# Mutating a nanobody against a PF0864-like domain

The starting design is a nanobody whose three CDR loops settle on strands of the target, the PF0864-like C-terminal domain-containing transcriptional regulatory protein from Bacteroidota.

Target sequence, possibly a single domain: MPIKSYLAHAVTGKKEELKNALLRLPQCEVVLAENQDIIALVTDTVNEDEEDLLKEKIETIPSLKLLSLVSGFQTPQN

Starting design: EVQLVESGGGVVQPGGSLRLSCAASGFTSRIRPMYWYRQAAGIERELIASIATLVPPQYVDSVKGRFTISRDNSENTMYLQMNSLRAEDTGLYYCAKSKSNEVSLEFVPPELVYWGQGTLVTVSS

Numbering is sequential along each chain, with no antibody scheme. In CDR1, Arg30 forms a salt bridge with target Asp44. CDR2 rests on target Val42. In CDR3, Asn101 and Val103 make backbone hydrogen bonds with the backbone of target Val30. All structures and outcomes here come from computation, not experiment. Mutations always refer to the binder and are made on the working design, the best so far.

1. What is the expected binding outcome of S29R/T53V/E102L/L105P? Binder Ser29 grazes target Asp44, Thr53 touches target Val42, Glu102 pairs with target Lys19, and Leu105 touches target Val31. Binding is likely improved, and this becomes the working design. Arg29 reaches target Pro26, Gln27 and the Asp44 backbone, while Val53 keeps the threonine's contact. Leu102 gives up the salt bridge and lies against target Leu23, Val30 and Leu32, the last also met by binder Pro105. Covering more nonpolar surface may help, though no mutation is isolated.

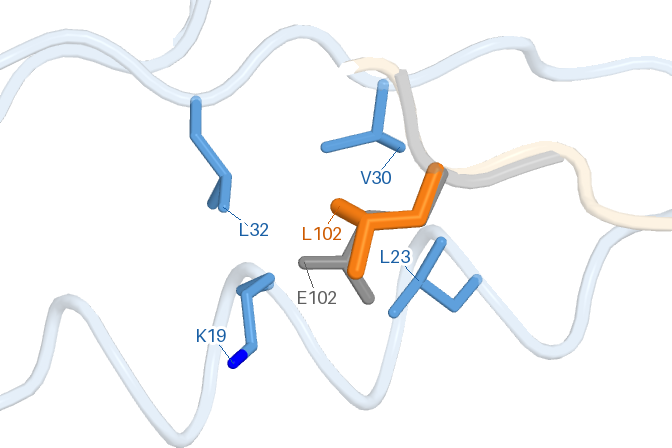
E102L, old side chain gray and new orange, with target Lys19, Leu23, Val30 and Leu32 in blue. These views use one predicted model apiece and draw its polar contacts as dashes; a bond that most other predictions lack is treated as absent in the text.

2. Is A52R/V55T/N101Y predicted to weaken or strengthen binding? Binder Ala52 and Val55 make little contact, while Asn101 hydrogen-bonds to the backbone of target Leu23, Leu25 and Cys28. Predicted binding weakens greatly, and no reliable pose emerges. Tyrosine probably cannot fit where the small amide bonds.

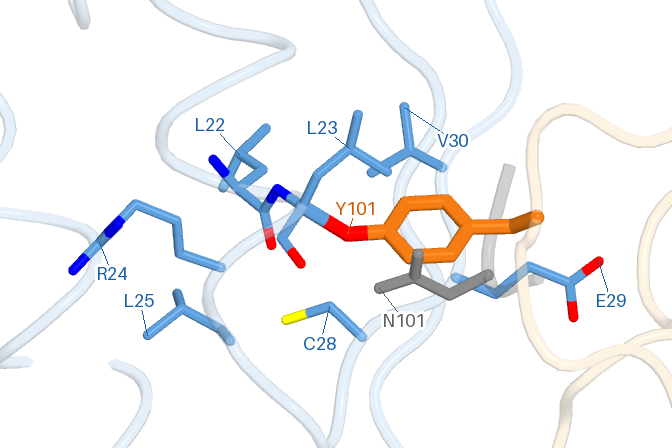
N101Y with target Leu23, Leu25, Cys28 and Val30.

3. Does I31L/A52Y improve the modelled fit? Binder Ile31 touches target Ile3, Val42 and Asp44, while Ala52 has no steady partner. Yes, predicted binding improves greatly, and both mutations are kept. Leu31 holds target Ile3 and Asp44. Tyr52 hydrogen-bonds to target Glu29 and covers target Val31 and Val42. The gain could come from the added ring, leucine's different branching, or both.

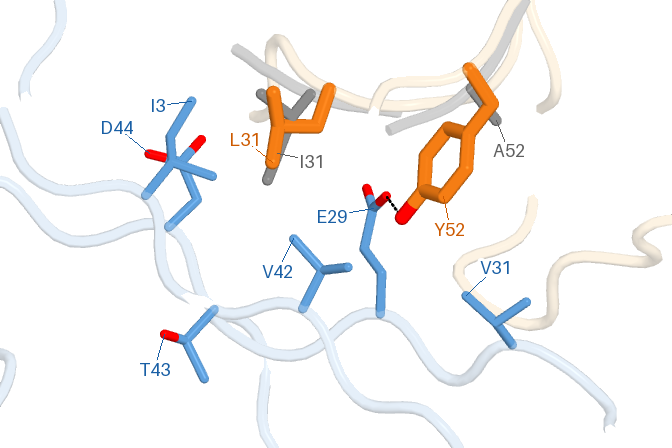
I31L/A52Y with target Ile3, Glu29, Val31, Val42 and Asp44.

4. How does Q58K/L112E affect predicted binding strength? Neither original residue steadily touches the target. Predicted strength decreases, so the working design stands. The new side chains also lack partners, while binder Val53 loses target Val42 and binder Leu102 loses target Leu23. Direct contacts do not explain these shifts.

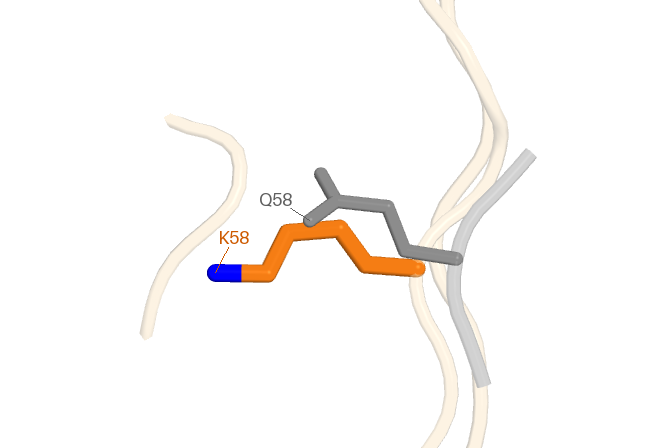
Q58K, with no target residue near enough to draw.

5. Does R29K/Y52H/L102D/V103I hold more or less predicted affinity? Binder Arg29 and Tyr52 hydrogen-bond to target Pro26 and Glu29 respectively, Leu102 covers target Leu23 and Leu32, and Val103 touches target Val31. It is expected to hold far less, and cannot be placed reliably. A charged aspartate facing the target's leucines is one plausible cause.

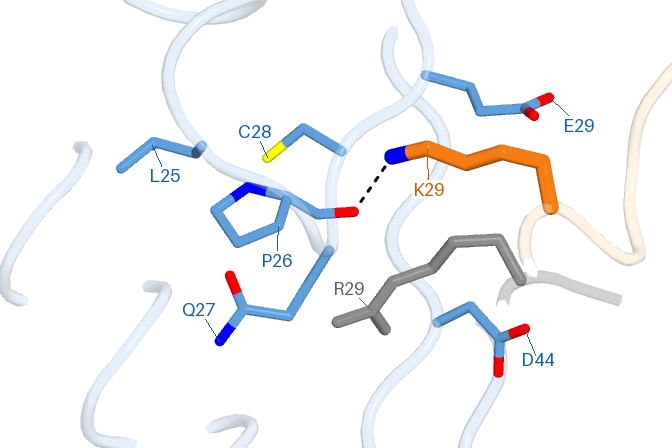
R29K with target Pro26, Gln27 and Asp44.

6. What binding outcome is expected from R30S/L102S/V103L? Binder Arg30 pairs with target Asp44 and touches target Met1, Ile3 and Thr75, while binder Leu102 and Val103 line the target strand from Val30 to Leu32. Binding is likely much impaired, with no convincing pose. The short serines probably sacrifice both charge pairing and nonpolar packing.

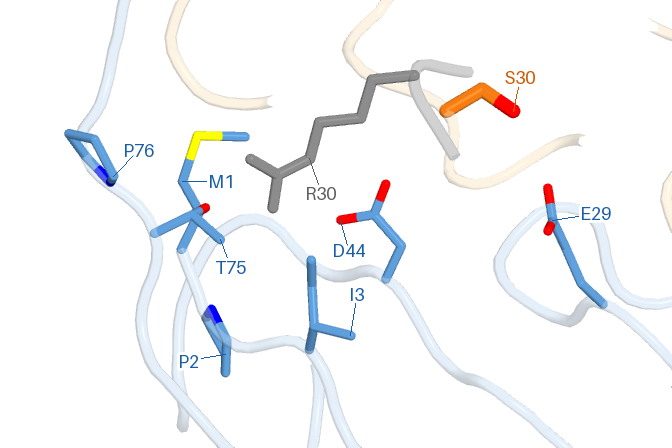
R30S laid onto the earlier pose, with target Met1, Ile3, Asp44 and Thr75.

7. Does R30Q/Y52M weaken or strengthen modelled binding? Binder Arg30 pairs with target Asp44, and Tyr52 covers target Glu29, Val31 and Val42. Modelled binding weakens sharply. The pose shifts, Gln30 makes a backbone hydrogen bond to target Glu29, and Met52 finds no steady partner. Neutral glutamine cannot form the salt bridge, which may help position CDR1.

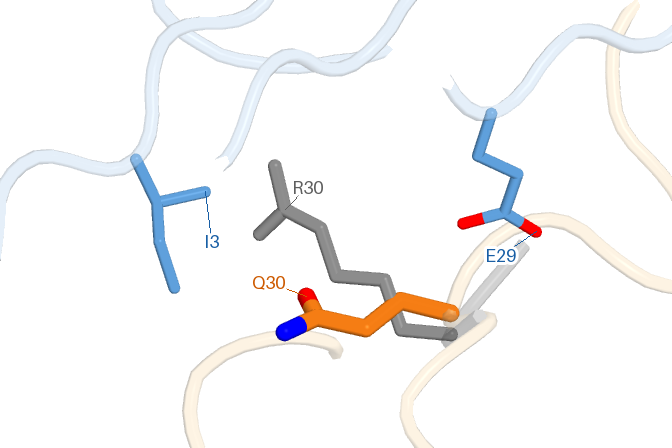
R30Q, the old binder laid onto the new pose, with target Ile3 and Glu29.

8. Does Y52A/E111G/L112E improve the modelled fit? Binder Tyr52 touches target Glu29, Val31 and Val42, while binder Glu111 and Leu112 have no steady contacts. Yes, predicted binding improves, and this becomes the working design. None of the new residues steadily touches the target, but binder Leu31 and Val53 now meet target Glu29, and Arg32 regains a hydrogen bond to the backbone of target Pro26. The tyrosine appears dispensable here, perhaps because its neighbours compensate. Contacts do not explain any contribution from the CDR3 mutations.

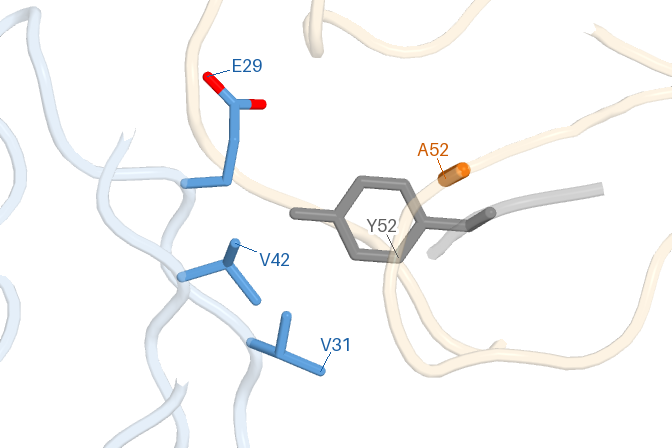
Y52A with target Glu29, Val31 and Val42.

9. What does R29S/N101W do to predicted binding strength? Binder Arg29 rests on target Pro26 and Gln27, and Asn101 bonds to the adjoining target backbone. Predicted strength falls steeply, leaving no dependable pose. Tryptophan is probably too bulky for the asparagine's site, and shortening residue 29 may add to the loss.

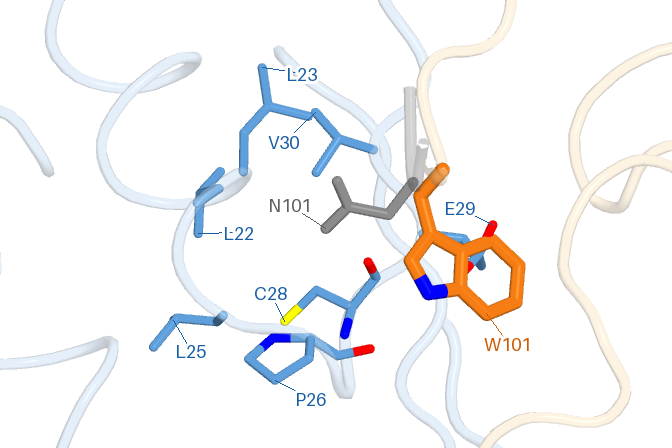
N101W laid onto the earlier pose, with target Leu23, Leu25 and Cys28.

10. Does R29S/L31I/V53T/L102E retain more or less predicted affinity? Binder Arg29 touches target Pro26, Leu31 and Val53 both meet target Glu29, and Leu102 covers target Leu23 and Leu32. It is expected to retain far less. Ser29 merely brushes target Asp44, Ile31 adds target Val42, Thr53 loses target Glu29, and Glu102 stays against the leucines. Lost loop packing and polar groups on nonpolar surface may be responsible.

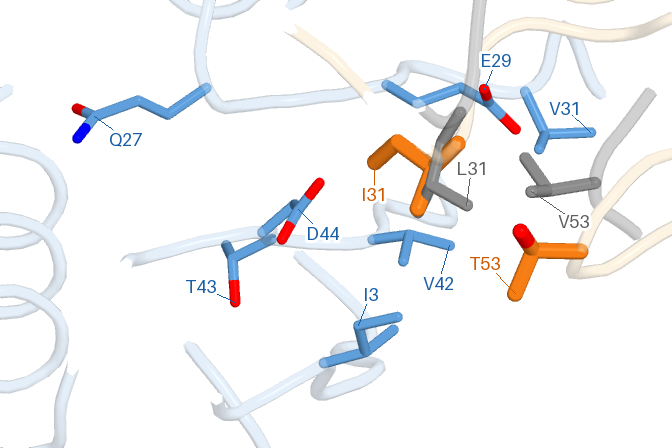
L31I/V53T with target Ile3, Glu29, Val42 and Asp44.

11. How is binding expected to fare with L31N/V53D/N101I/V103M? Binder Leu31 and Val53 flank target Glu29, while Asn101 and Val103 pair with the backbone of target Val30. Binding is likely much impaired, and the placement is uncertain. Asp53 may repel target Glu29, and isoleucine cannot supply asparagine's side-chain hydrogen bonds.

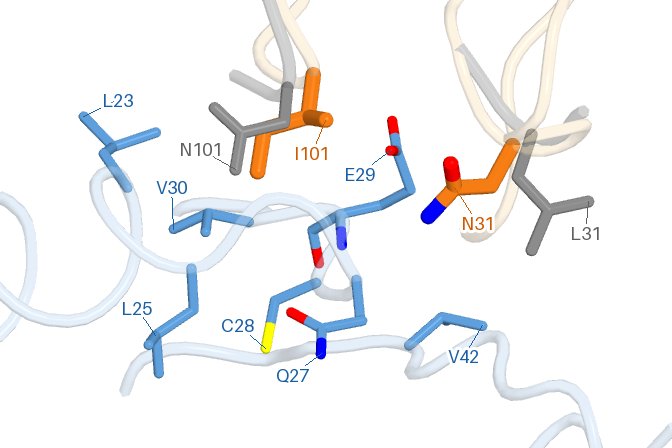
L31N/N101I laid onto the earlier pose, with target Leu23, Cys28, Glu29 and Val42.

12. Is V55I/S98G/N101K/L102I predicted to weaken or strengthen binding? Binder Val55 grazes target Val31, Ser98 has no steady partner, and Asn101 and Leu102 both meet target Leu23. Predicted binding weakens greatly, with no settled pose. Long, charged lysine probably fails to reproduce the amide's bonds, although the other mutations may contribute.

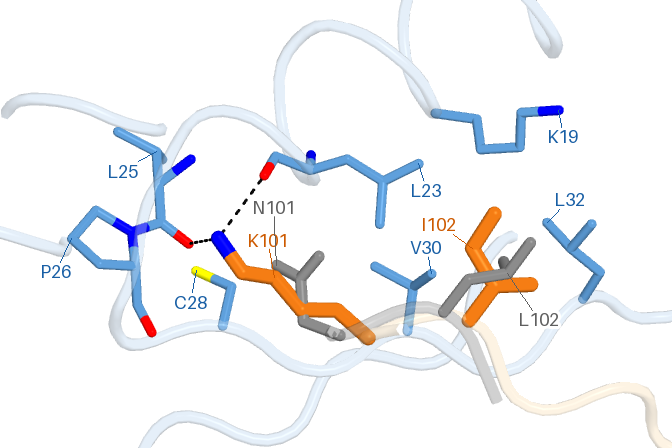
N101K/L102I with target Leu23, Leu25, Cys28 and Leu32.

13. Does R32K/V55W/L102I improve the modelled fit? Binder Arg32 bonds to target Pro26 and forms a salt bridge with target Glu29, Val55 grazes target Val31, and Leu102 covers target Leu23 and Leu32. No, predicted binding is far worse, and no pose is trustworthy. Lysine keeps the charge but may not bridge both partners, and tryptophan may crowd the interface.

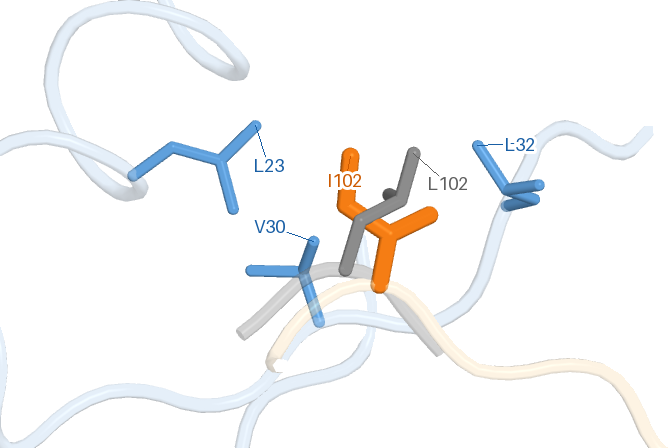
L102I with target Leu23, Val30 and Leu32.

14. How does R29S/L31I/V53T/G111E affect computed binding strength? Binder Arg29 lies on target Pro26 and Gln27, Leu31 and Val53 touch target Glu29, and Gly111 has no steady partner. Computed strength decreases greatly. Ser29 makes only glancing contact, Ile31 adds target Val42, and Glu111 stays free. Thr53 hydrogen-bonds to target Glu29, which loses its salt bridge with binder Arg32. Keeping binder Leu102 apparently cannot offset these changes.

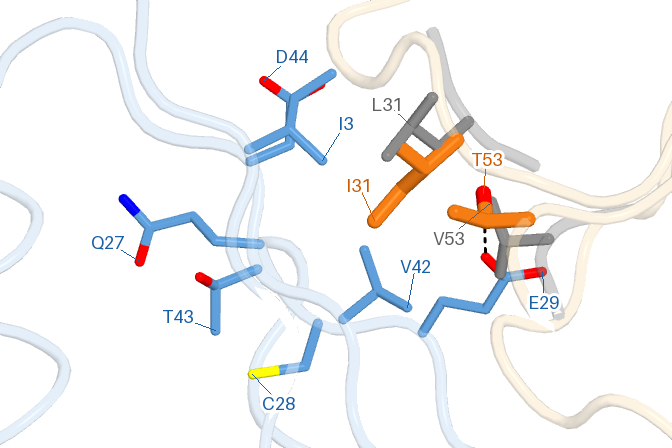
L31I/V53T with target Ile3, Glu29, Val42 and Asp44.

15. Does R29S/R32F/N101Q hold more or less predicted affinity? Both binder arginines touch target Pro26, Arg32 also pairs with target Glu29, and Asn101 bonds to the nearby target backbone. It is expected to hold far less, with no clear placement. Phenylalanine cannot form the salt bridge, and glutamine's extra carbon may misplace the amide.

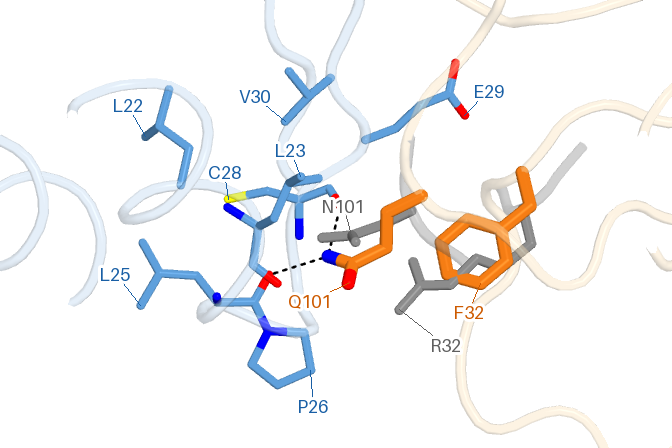
R32F/N101Q with target Leu23, Pro26, Cys28 and Glu29.

16. What is the expected outcome of V53W/N101F/L102S? Binder Val53 touches target Glu29 and Val42, while Asn101 and Leu102 sit against target Leu23. Binding is likely much impaired, and no reliable complex emerges. The rings may overfill sites suited to small residues, while serine offers little nonpolar surface.

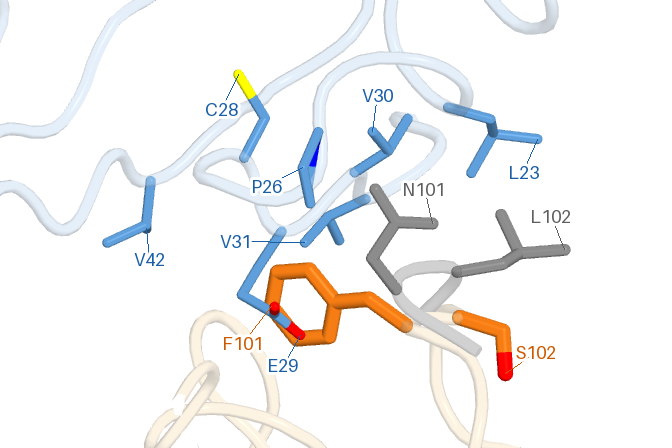
N101F/L102S laid onto the earlier pose, with target Leu23, Cys28 and Val30.

17. Does R29S/V53T weaken or strengthen modelled binding? Binder Arg29 rests on target Pro26 and Gln27, and Val53 on target Glu29 and Val42. Modelled binding weakens greatly. Ser29 hydrogen-bonds to the backbone of target Pro26 and Thr53 to target Glu29, but binder Arg32 loses its salt bridge. The new bonds seem not to repay the lost packing and charge pairing, and either mutation could be responsible.

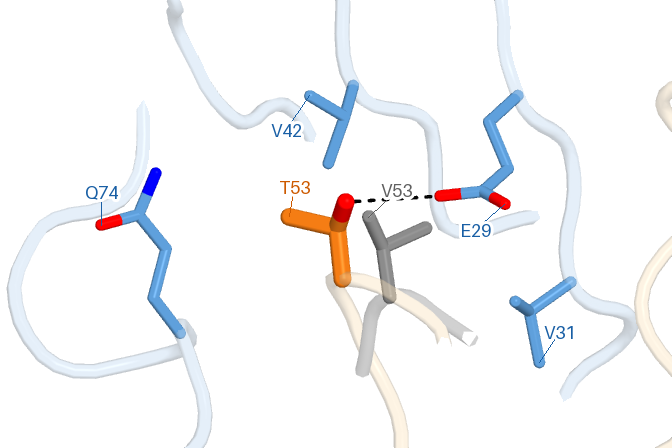
V53T with target Glu29, Val31 and Val42.

18. Does L31R/L54N improve the modelled fit? Binder Leu31 touches target Ile3, Glu29 and Asp44, and Leu54 covers target Val31 and Val42. No, predicted binding worsens greatly, and the pose is unresolved. Despite the nearby acids, losing both leucines probably strips away needed nonpolar packing.

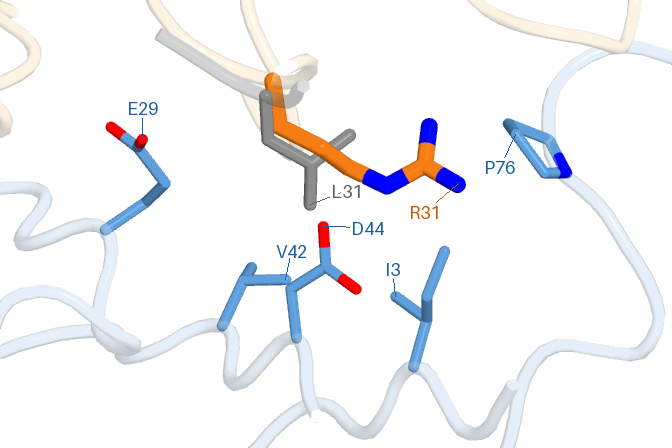
L31R with target Ile3, Glu29, Val42 and Asp44.

19. What does R32K/L54V/V55L do to predicted binding strength? Binder Arg32 links target Pro26 and Glu29, Leu54 covers target Val31 and Val42, and Val55 skims target Val31. Predicted strength drops sharply, without a dependable pose. Valine may lack leucine's reach, and lysine may miss bonds made by arginine's broad tip.

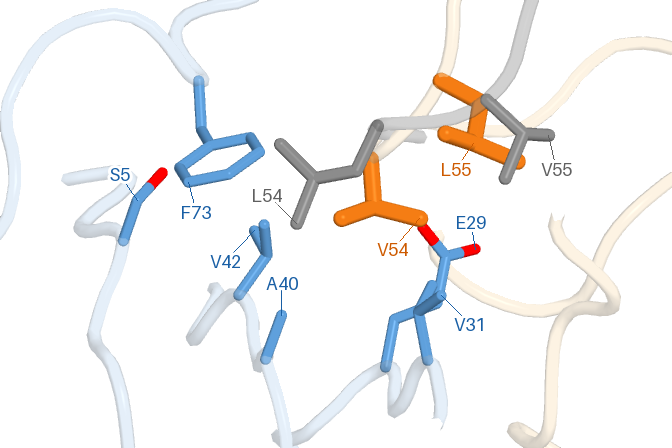
L54V/V55L with target Val31, Ala40, Val42 and Phe73.

The best overall is design 8, which has a confidently modelled interface and is predicted to bind far better than the start. It carries S29R/I31L/T53V/E102L/L105P/E111G/L112E.

Final design: EVQLVESGGGVVQPGGSLRLSCAASGFTRRLRPMYWYRQAAGIERELIASIAVLVPPQYVDSVKGRFTISRDNSENTMYLQMNSLRAEDTGLYYCAKSKSNLVSPEFVPPGEVYWGQGTLVTVSS

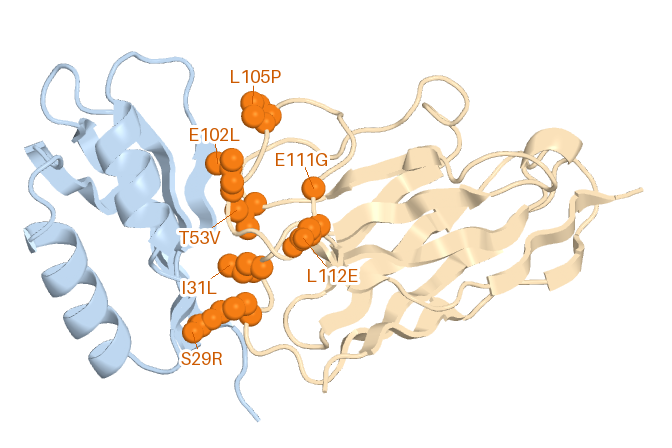
The final complex, target pale blue and binder pale orange, with side chains that differ from the start as orange spheres.

Because mutations always come in groups, preferences at single positions are inferences. In CDR3, the predictions favor Asn101, whose small amide bonds to the backbone of target Leu23, Leu25 and Cys28. They also favor Leu102 against target Leu23 and Leu32, and Val103 paired with the target strand at Val30.

In CDR1, they favor Arg29 on target Pro26 and Gln27, Arg30 paired with target Asp44, and Arg32 paired with target Glu29. Modest nonpolar side chains at binder Leu31, Val53 and Leu54 cover target Ile3, Val31 and Val42, while binder position 52 can stay as small as alanine.

The predictions disfavor designs that replace binder Asn101, give up the CDR1 arginines even for lysine, or put polar or charged groups at binder positions 31, 53, 54 and 102.